Fitting a minibinder to disease resistance RPP8-like protein 2

The surface this binder covers is an exposed strand, its flanking loops and the adjoining sheet face, where aromatic side chains lie among lysines. It belongs to disease resistance RPP8-like protein 2 from fabids, shown here as what may be a single domain.

Target: MPELEKLSKLKSLYFFSGSYTGKTMVCSMGGFAQLEVLKFWMLHELEEWIVEEQAMRRLKKLEIRSCKNLKVSTGLKHLKTIRELKVKDMPVEFTKAINEIIPF

The 69-residue starting binder: QKFNPGAFLYFDGDDLSALFIVIPAALFSEEIVQEIKESFEEDFNAEIKVERKGDYYYFTLVKLLEEQQ

Folding the sequences together gives this model.
């Protein structure tokens, strides 16, 4: 993530199965400054997605699909610009938690 | 032109007419591949062609869709 979050012109980032390995993904403060679309598809190892304050300040569309081990963390409350949230093939508790924590 | 097995990166100023995406076929069912195609079509308001060639699926731009909206 450190290399990707510094790419100041990156507007869309989709991760498909196998593209990210590890249990934790950290989006650092001020990272992904221009990112507007983020999608996680079938990231089966990912358990924790940590979003620091001011990360992804322009993020408008978030999609999470089939990330069977992923849990909602409190850092997602920092995603204040989301206009479109799509959650597919995730546990009901994940869907409820993410809809409560992301401010629309 | 973007090529990244398992991830797709799109930058401000990229030429959508050169869109070219390759994913490993072993990781994805045909149903999921169709859903990926539809996801790109929605995000870019475009028509995308998907072809399987050997061990990979290839996504290419057919055209951008023009609508009054």
């Amino acid at each position: 993530m450190p290399e990707l979050e510094k790419l100041s012109k990156l507007k869309s980032l989709y991760f498909f199965s196998g593209s990210y390995t590890g249990k934790t993904m950290v989006c650092s403060m001020g990272g992904f400054a221009q990112l507007e679309v983020l999608k996680f598809w079938m990231l089966h190892e990912l358990e924790e997605w940590i979003v620091e304050e001011q990360a992804m300040r322009r993020l408008k569309k978030l999609e999470i699909r089939s990330c069977k081990n992923l849990k909602v963390s409190t850092g997602l409350k920092h995603l204040k610009t989301i206009r479109e949230l799509k959650v597919k093939d995730m546990p009901v508790e994940f869907t409820k938690a993410i809809n409560e924590i992301i401010p629309f | 032109q973007k090529f990244n097995p398992g991830a797709f990166l799109y930058f401000d100023g990229d030429d959508l007419s050169a869109l070219f995406i390759v994913i490993p076929a072993a990781l994805f069912s045909e149903e999921i591949v169709q859903e990926i195609k539809e996801s790109f079509e929605e995000d870019f308001n475009a028509e995308i062609k998907v072809e399987r060639k050997g061990d990979y699926y290839y996504f290419t731009l057919v055209k951008l869709l023009e609508e009054q909206q």

All structures and binding effects here are computed, so however plausible they look, they remain unmeasured predictions.

The binder's first strand pairs with the target backbone from Lys9 to Phe16, while its first helix lies across target Tyr14, Phe16 and Trp41. Each variant makes replacements in the current lead, initially the starting binder, and is compared with it.

Problem. What does Phe8Arg/Phe28His/Asp43Glu do across the binder's strand, loop and helix?

Solution. It is computed to be unfavorable, with no reliable pose. In the lead, binder Phe8 rests on target Tyr14, Phe28 on target Phe16, Ser17 and Met42, and Asp43 hydrogen-bonds to target Tyr14 and forms salt bridges with Lys39 and Lys61. More polar side chains may suit the two ring sites poorly, and glutamate may overreach.

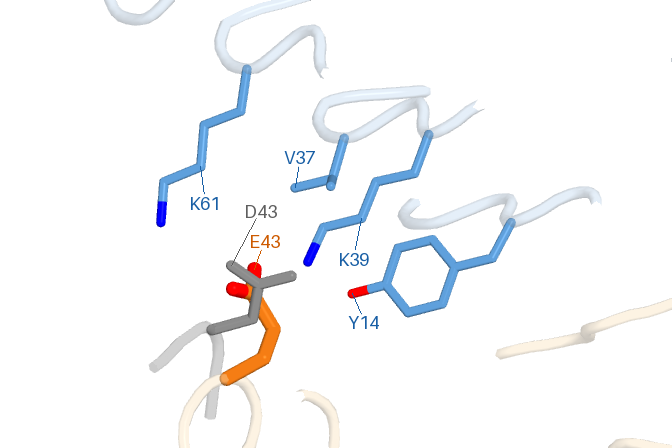
Asp43Glu near target Tyr14, Lys39 and Lys61, with the old side chain gray, the new one orange and target residues blue. Throughout, dashed lines are the polar contacts of just the one model drawn; the text goes by what most predictions agree on, which may be fewer bonds.

Problem. How does Leu9Tyr/Ile36Val/Asp43His fare?

Solution. The computed effect is unfavorable, and the binder's placement is uncertain. Tyrosine adds a hydroxyl where binder Leu9 meets target Leu10 and Leu13, valine shortens the side chain against target Phe16 and Trp41, and histidine removes a negative charge beside two target lysines. Any of these could matter.

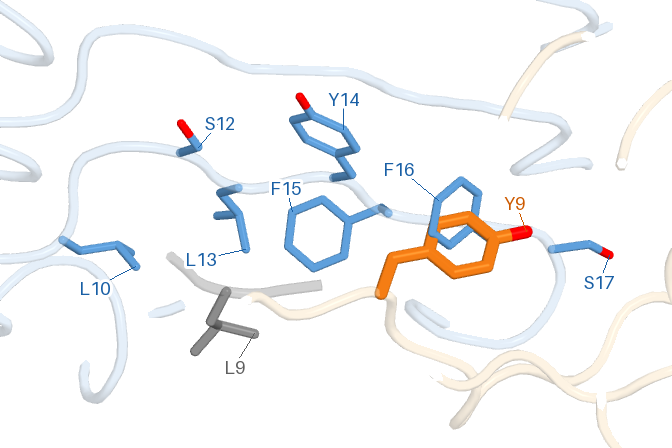
Leu9Tyr near target Leu10 and Leu13, with the variant laid onto the earlier design's pose.

Problem. What follows from Leu9Phe/Tyr10Trp/Ile32Val?

Solution. It is computed to be about neutral, so the lead stays. Binder Phe9 keeps the leucine contacts and adds target Leu4, Trp10 retains the backbone bonds to target Lys11 and Ser12, and Val32 touches target Trp41 as well as Met42. Extra contacts need not bring an advantage.

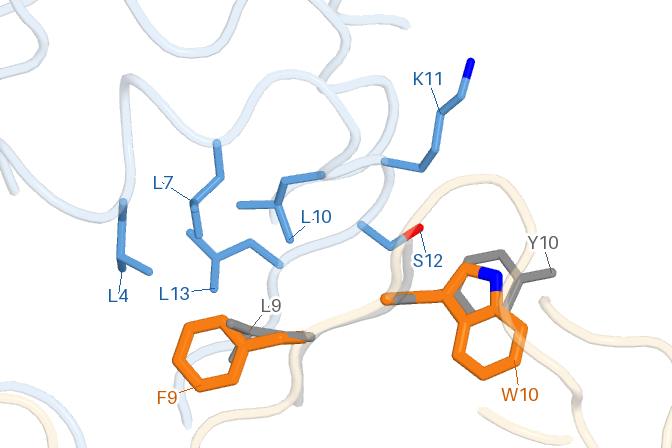
Leu9Phe/Tyr10Trp beside target Leu4, Leu10, Lys11, Ser12 and Leu13.

Problem. What happens to the helix with Glu42Asp/Asp43Ala/Phe44Ala?

Solution. This variant is computed to be unfavorable and has no dependable pose. Binder Glu42 pairs with target Lys86 in the lead, and aspartate may fall short. The alanines remove the polar bonds of Asp43 and a ring that grazes target Tyr14.

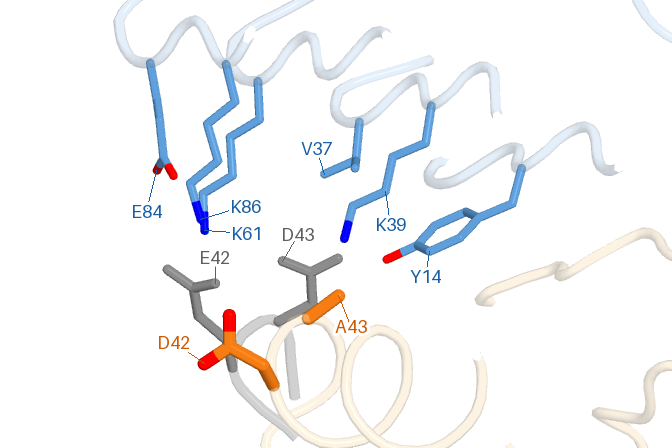
Glu42Asp/Asp43Ala near target Tyr14, Lys39, Lys61 and Lys86.

Problem. How does the pairing strand respond to Gly6Ala/Phe8Tyr/Phe11Leu?

Solution. The response is computed to be unfavorable, with no clear docking. Binder Gly6 bonds through its backbone to target Phe16 and Ser19, where a methyl group may not fit. The rings resting on target Tyr14 and on Leu7, Lys9 and Leu10 change too, so the cause is unresolved.

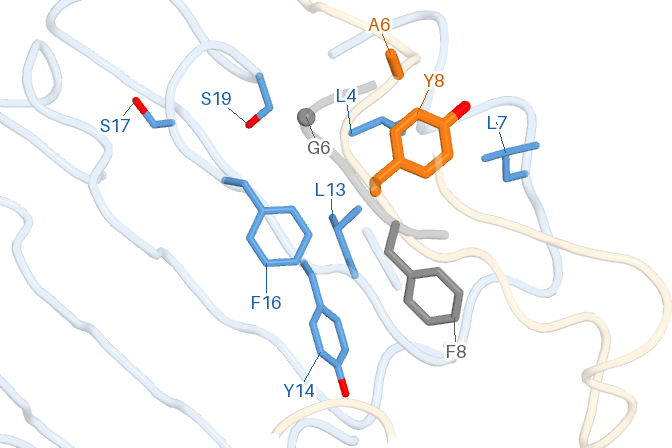
Gly6Ala/Phe8Tyr near target Tyr14, Phe16 and Ser19.

Problem. What about Tyr10Ile/Asp12Phe, at the strand's end?

Solution. The pair is computed to be unfavorable, and no trustworthy pose emerges. Binder Tyr10 and Asp12 make backbone bonds to target Lys9, Lys11 and Ser12. Phenylalanine removes a negative charge between those lysines, which may be the cost.

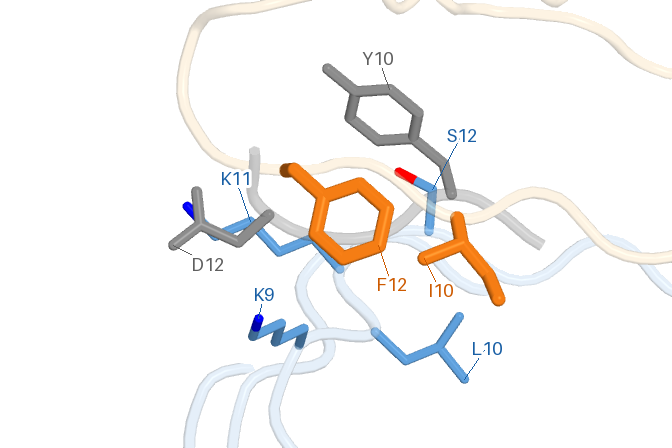
Tyr10Ile/Asp12Phe beside target Lys9, Lys11 and Ser12.

Problem. What does Asp12Glu/Ile21Leu do?

Solution. It is computed to be favorable and becomes the current lead. Binder Glu12 keeps the charge and the contacts with target Lys9 and Lys11. On the second strand, Leu21 reaches target Phe16, which isoleucine did not steadily touch, and binder Glu35 gains a salt bridge to target Lys88. Better burial of Phe16 is one plausible explanation.

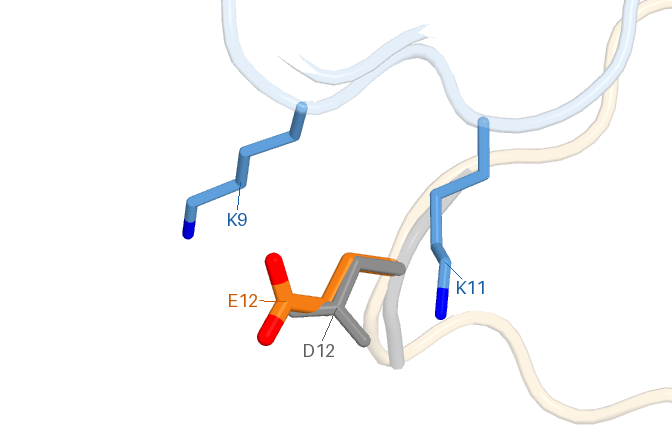
Asp12Glu beside target Lys9 and Lys11.

Problem. How does Phe11Tyr/Glu12Val compare?

Solution. The computed result is strongly unfavorable, with the pose in doubt. Tyrosine adds a hydroxyl where the binder meets target Leu7, Lys9 and Leu10. Valine, like phenylalanine earlier, removes the acid beside target Lys11, suggesting that the charge is useful.

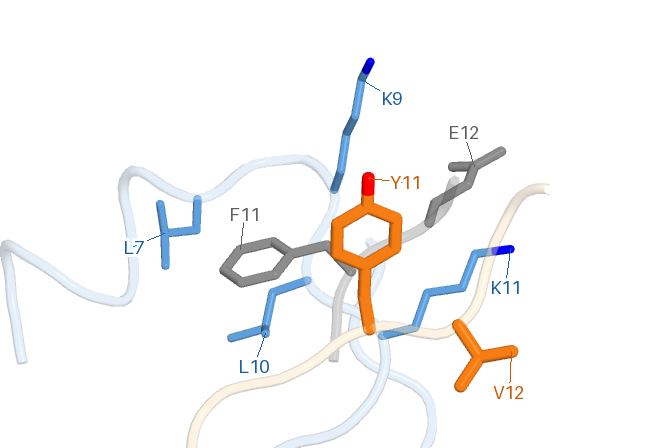
Phe11Tyr/Glu12Val near target Leu7, Lys9, Leu10 and Lys11.

Problem. What comes of Glu35Phe/Asp43Gln in the helix?

Solution. These replacements are computed to be strongly unfavorable, leaving no credible pose. Binder Glu35 pairs with target Arg65 and Lys88, and Asp43 with target Lys39 and Lys61. Neither new side chain can form salt bridges, which probably matters on so basic a surface.

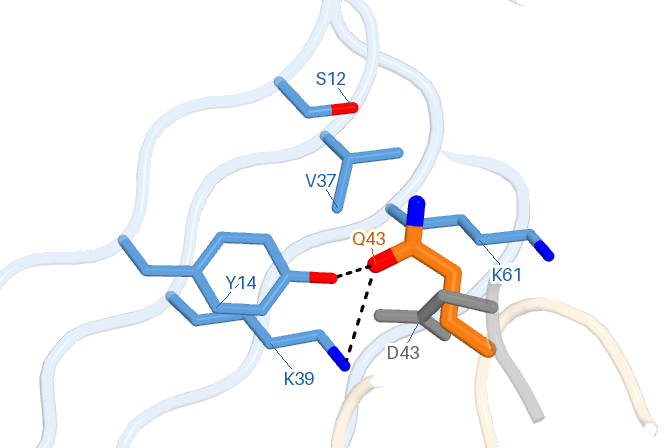
Asp43Gln near target Tyr14, Lys39 and Lys61.

Problem. What is the effect of Ala7Leu/Leu61Val?

Solution. The effect is computed to be favorable, and both carry forward. Binder Leu7 offers target Phe15 more nonpolar surface than alanine does, and Leu9 gains target Leu4, though two contacts elsewhere fade. Binder position 61 has no steady target contact, so Leu7 is the likelier contributor.

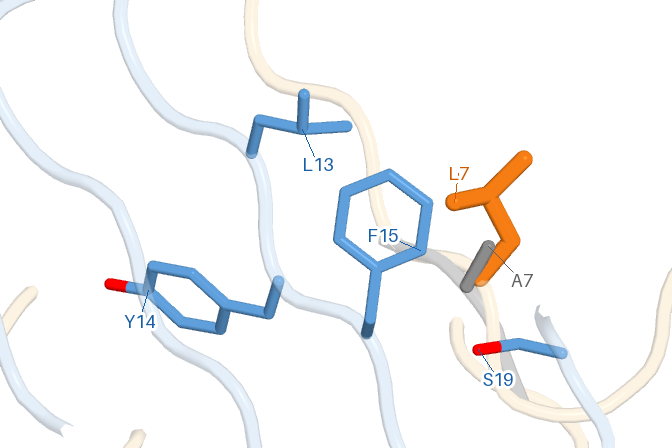
Ala7Leu beside target Leu13 and Phe15.

Problem. Where does Tyr10His/Phe28Pro leave the design?

Solution. The change is computed to be unfavorable. Binder His10 keeps the backbone pairing and adds a hydrogen bond to target Ser12, but no longer leans on Lys11. Pro28 gives up target Phe16, Ser17 and Met42, a loss that probably outweighs the new bond.

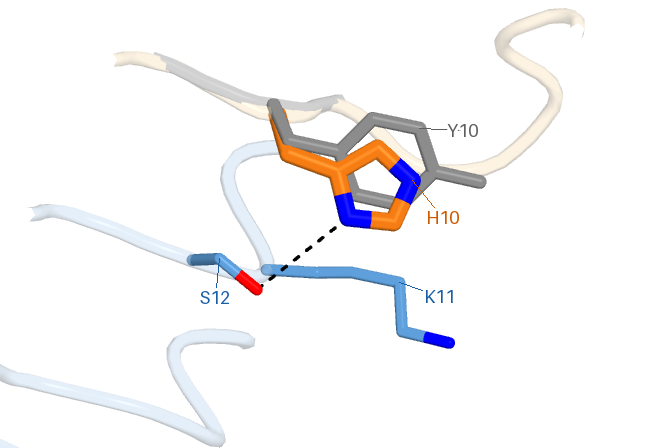
Tyr10His beside target Lys11 and Ser12.

Problem. How does Leu7Thr/Phe44Val perform?

Solution. It is computed to be strongly unfavorable. Binder Thr7 still touches target Phe15, but with a smaller, more polar side chain, and Val44 loses the contact that phenylalanine makes with target Tyr14. Both target rings are probably less well covered.

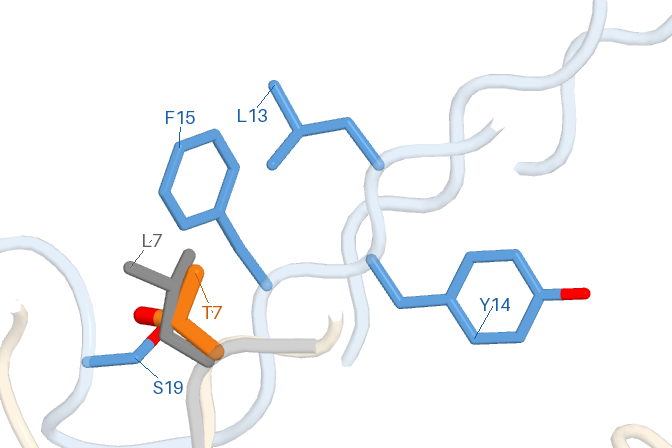
Leu7Thr beside target Leu13 and Phe15.

Problem. What do the two tryptophans of Ile32Trp/Ser39Trp bring?

Solution. Together they are computed to be unfavorable. Binder Trp32 rests on target Met42, while Trp39 spreads over target Tyr14, Phe16, Lys39 and Trp41, trading serine's hydrogen bond to Lys39 for one to Glu63. Binder Phe40 loses both its aromatic partners and Glu35 its bridge to target Lys88, so the bulk may displace the helix.

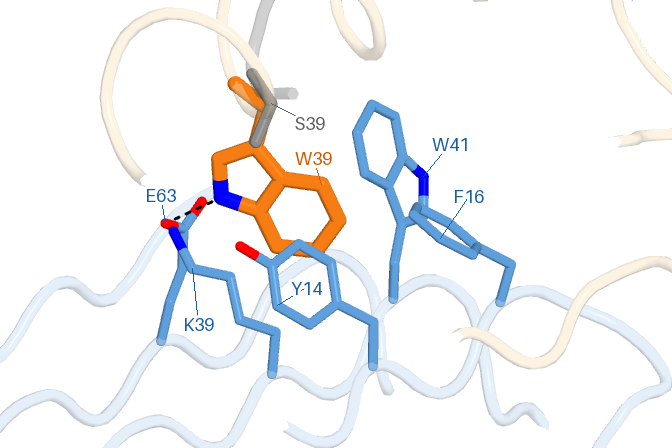
Ser39Trp among target Tyr14, Phe16, Lys39, Trp41 and Glu63.

Problem. What results from Pro5Ala/Leu9Ala?

Solution. The result is computed to be unfavorable. Binder position 5 only grazes the target either way. Leu9 contacts target Leu4 and Leu10, whereas alanine scarcely reaches its neighbors, probably leaving this nonpolar patch underfilled.

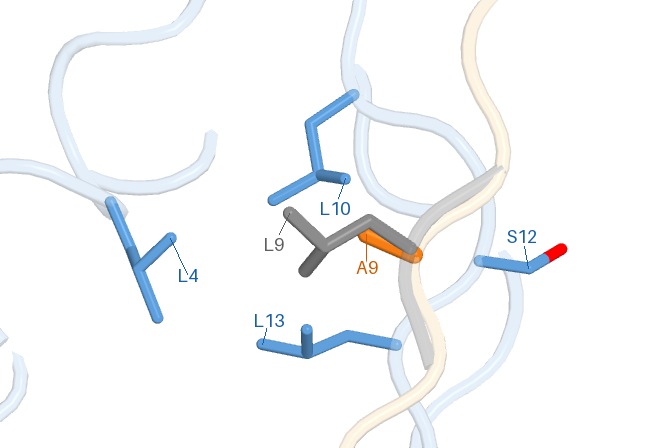
Leu9Ala near target Leu4, Leu10 and Leu13.

Problem. How does Glu31Lys/Phe40Leu/Leu64Val fare?

Solution. It is computed to be favorable, giving a new lead. Binder Leu40 keeps target Tyr14 but lets go of Phe16, and positions 31 and 64 make no steady target contact. Binder Ile32 regains target Met42, while Glu35 loses target Lys88. These contacts do not explain the gain.

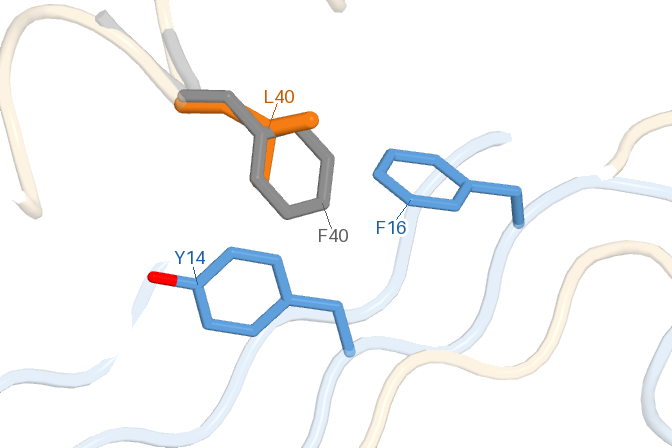
Phe40Leu near target Tyr14 and Phe16.

Problem. What does Leu9Met/Phe11Glu/Asp14Gln do along the strand and following loop?

Solution. The set is computed to be favorable and is kept. Binder Met9 contacts target Leu10 and Leu13 instead of Leu4 and Leu10. Glu11 loses target Leu7 but stays against Lys9 and Leu10, and Gln14 stays clear of the target. An acid may suit the nearby lysines, although no salt bridge appears.

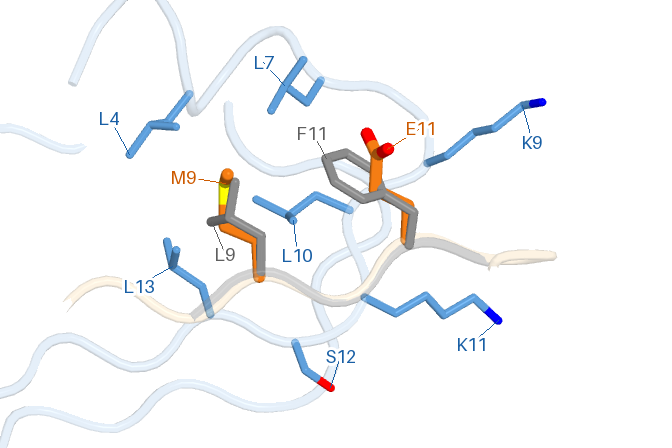
Leu9Met/Phe11Glu beside target Lys9, Leu10 and Leu13.

Problem. What happens with Pro5Gln/Leu27Phe, both in loops?

Solution. The computed outcome is strongly unfavorable. Binder Gln5, like proline, just brushes target Gly18 and Ser19, while Phe27 loses leucine's contact with target Ser17. So small a change hardly explains the drop. Both variants lacking Pro5 fall behind, so its rigidity may matter.

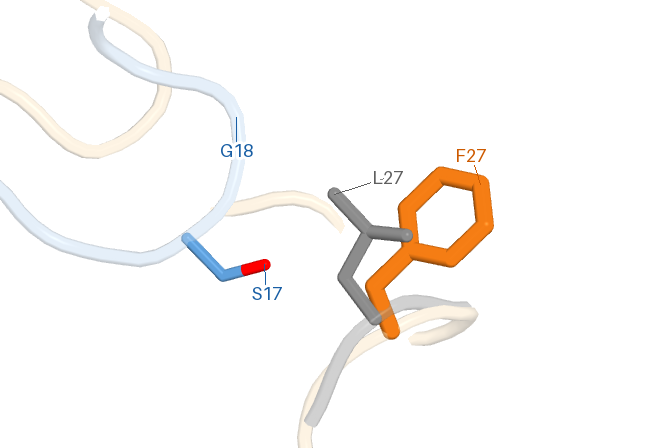
Leu27Phe near target Ser17 and Gly18.

Problem. What is the effect of Leu7Ala/Glu11Thr/Leu21Asp?

Solution. This combination is computed to be strongly unfavorable. Binder Ala7 hardly reaches target Phe15, Asp21 loses target Phe16, and Thr11 keeps target Lys9 and Leu10 but lacks the charge. Uncovering the two phenylalanines is a likely cost.

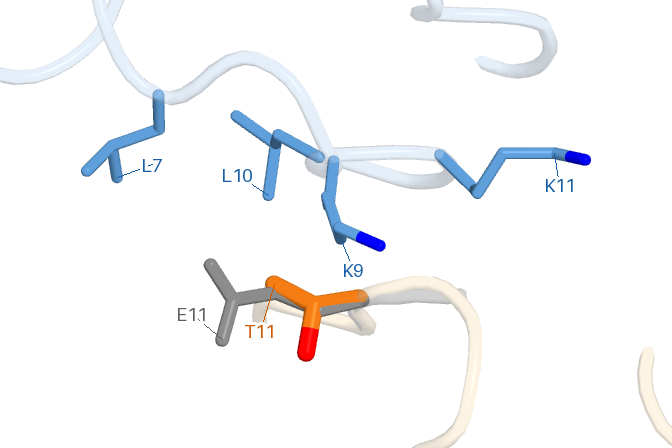
Glu11Thr beside target Lys9 and Leu10.

Problem. What does Pro24Lys/Ala46Val/Gln68Asn do?

Solution. It is computed to be favorable and takes the lead. Binder Pro24 only skims target Ser17, and none of the new side chains steadily touches the target. The contacts offer no explanation, though the binder's own fold might benefit.

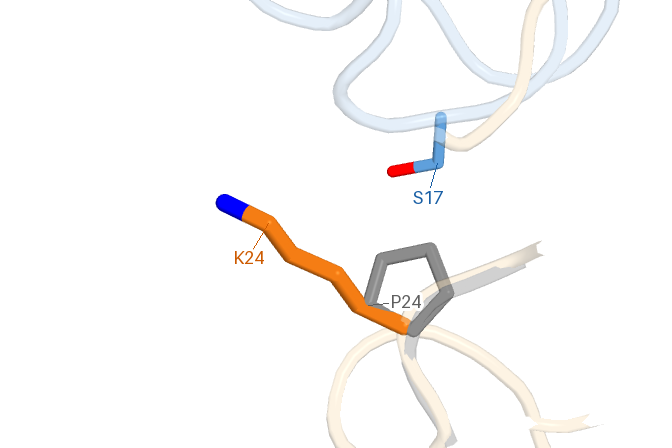
Pro24Lys near target Ser17.

This last lead is the best overall, predicted to be far more favorable than the start and to form a well-defined interface.

Final binder: QKFNPGLFMYEEGQDLSALFLVIKAALFSEKIVQEIKESLEEDFNVEIKVERKGDYYYFTVVKVLEENQ

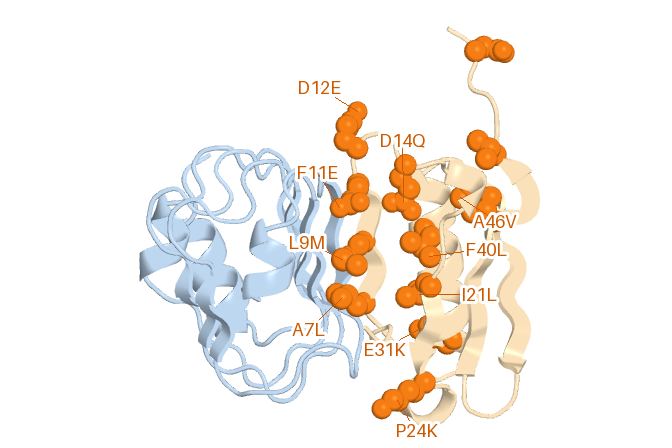
The final complex, with the target pale blue, the binder pale orange and side chains that differ from the start as orange spheres.

What does this target want? Since replacements always come in groups, the preferences at single positions are inferences. The predictions favor a strand whose binder positions 6, 8, 10 and 12 pair with the target backbone, keeping glycine at 6 and aromatic rings at 8 and 10. They favor leucine at 7 against target Phe15, a sizable nonpolar residue at 9 against Leu10, and glutamates at 11 and 12 near Lys9 and Lys11.

On the sheet face, they favor covering target Phe16 with binder Leu21, Phe28 and Ile36, and target Tyr14 with binder Phe8, Leu40 and Phe44. In the helix, binder Glu35 pairs with target Arg65, a small Ser39 bonds to target Lys39, and Asp43 engages target Tyr14 and Lys39. Every variant that replaces Asp43 falls behind, even with glutamate.

The predictions argue against removing the acids at binder positions 12, 35 and 43, putting small or polar residues at 7, 21 and 28, shrinking 9 or 44, and crowding the helix with tryptophans.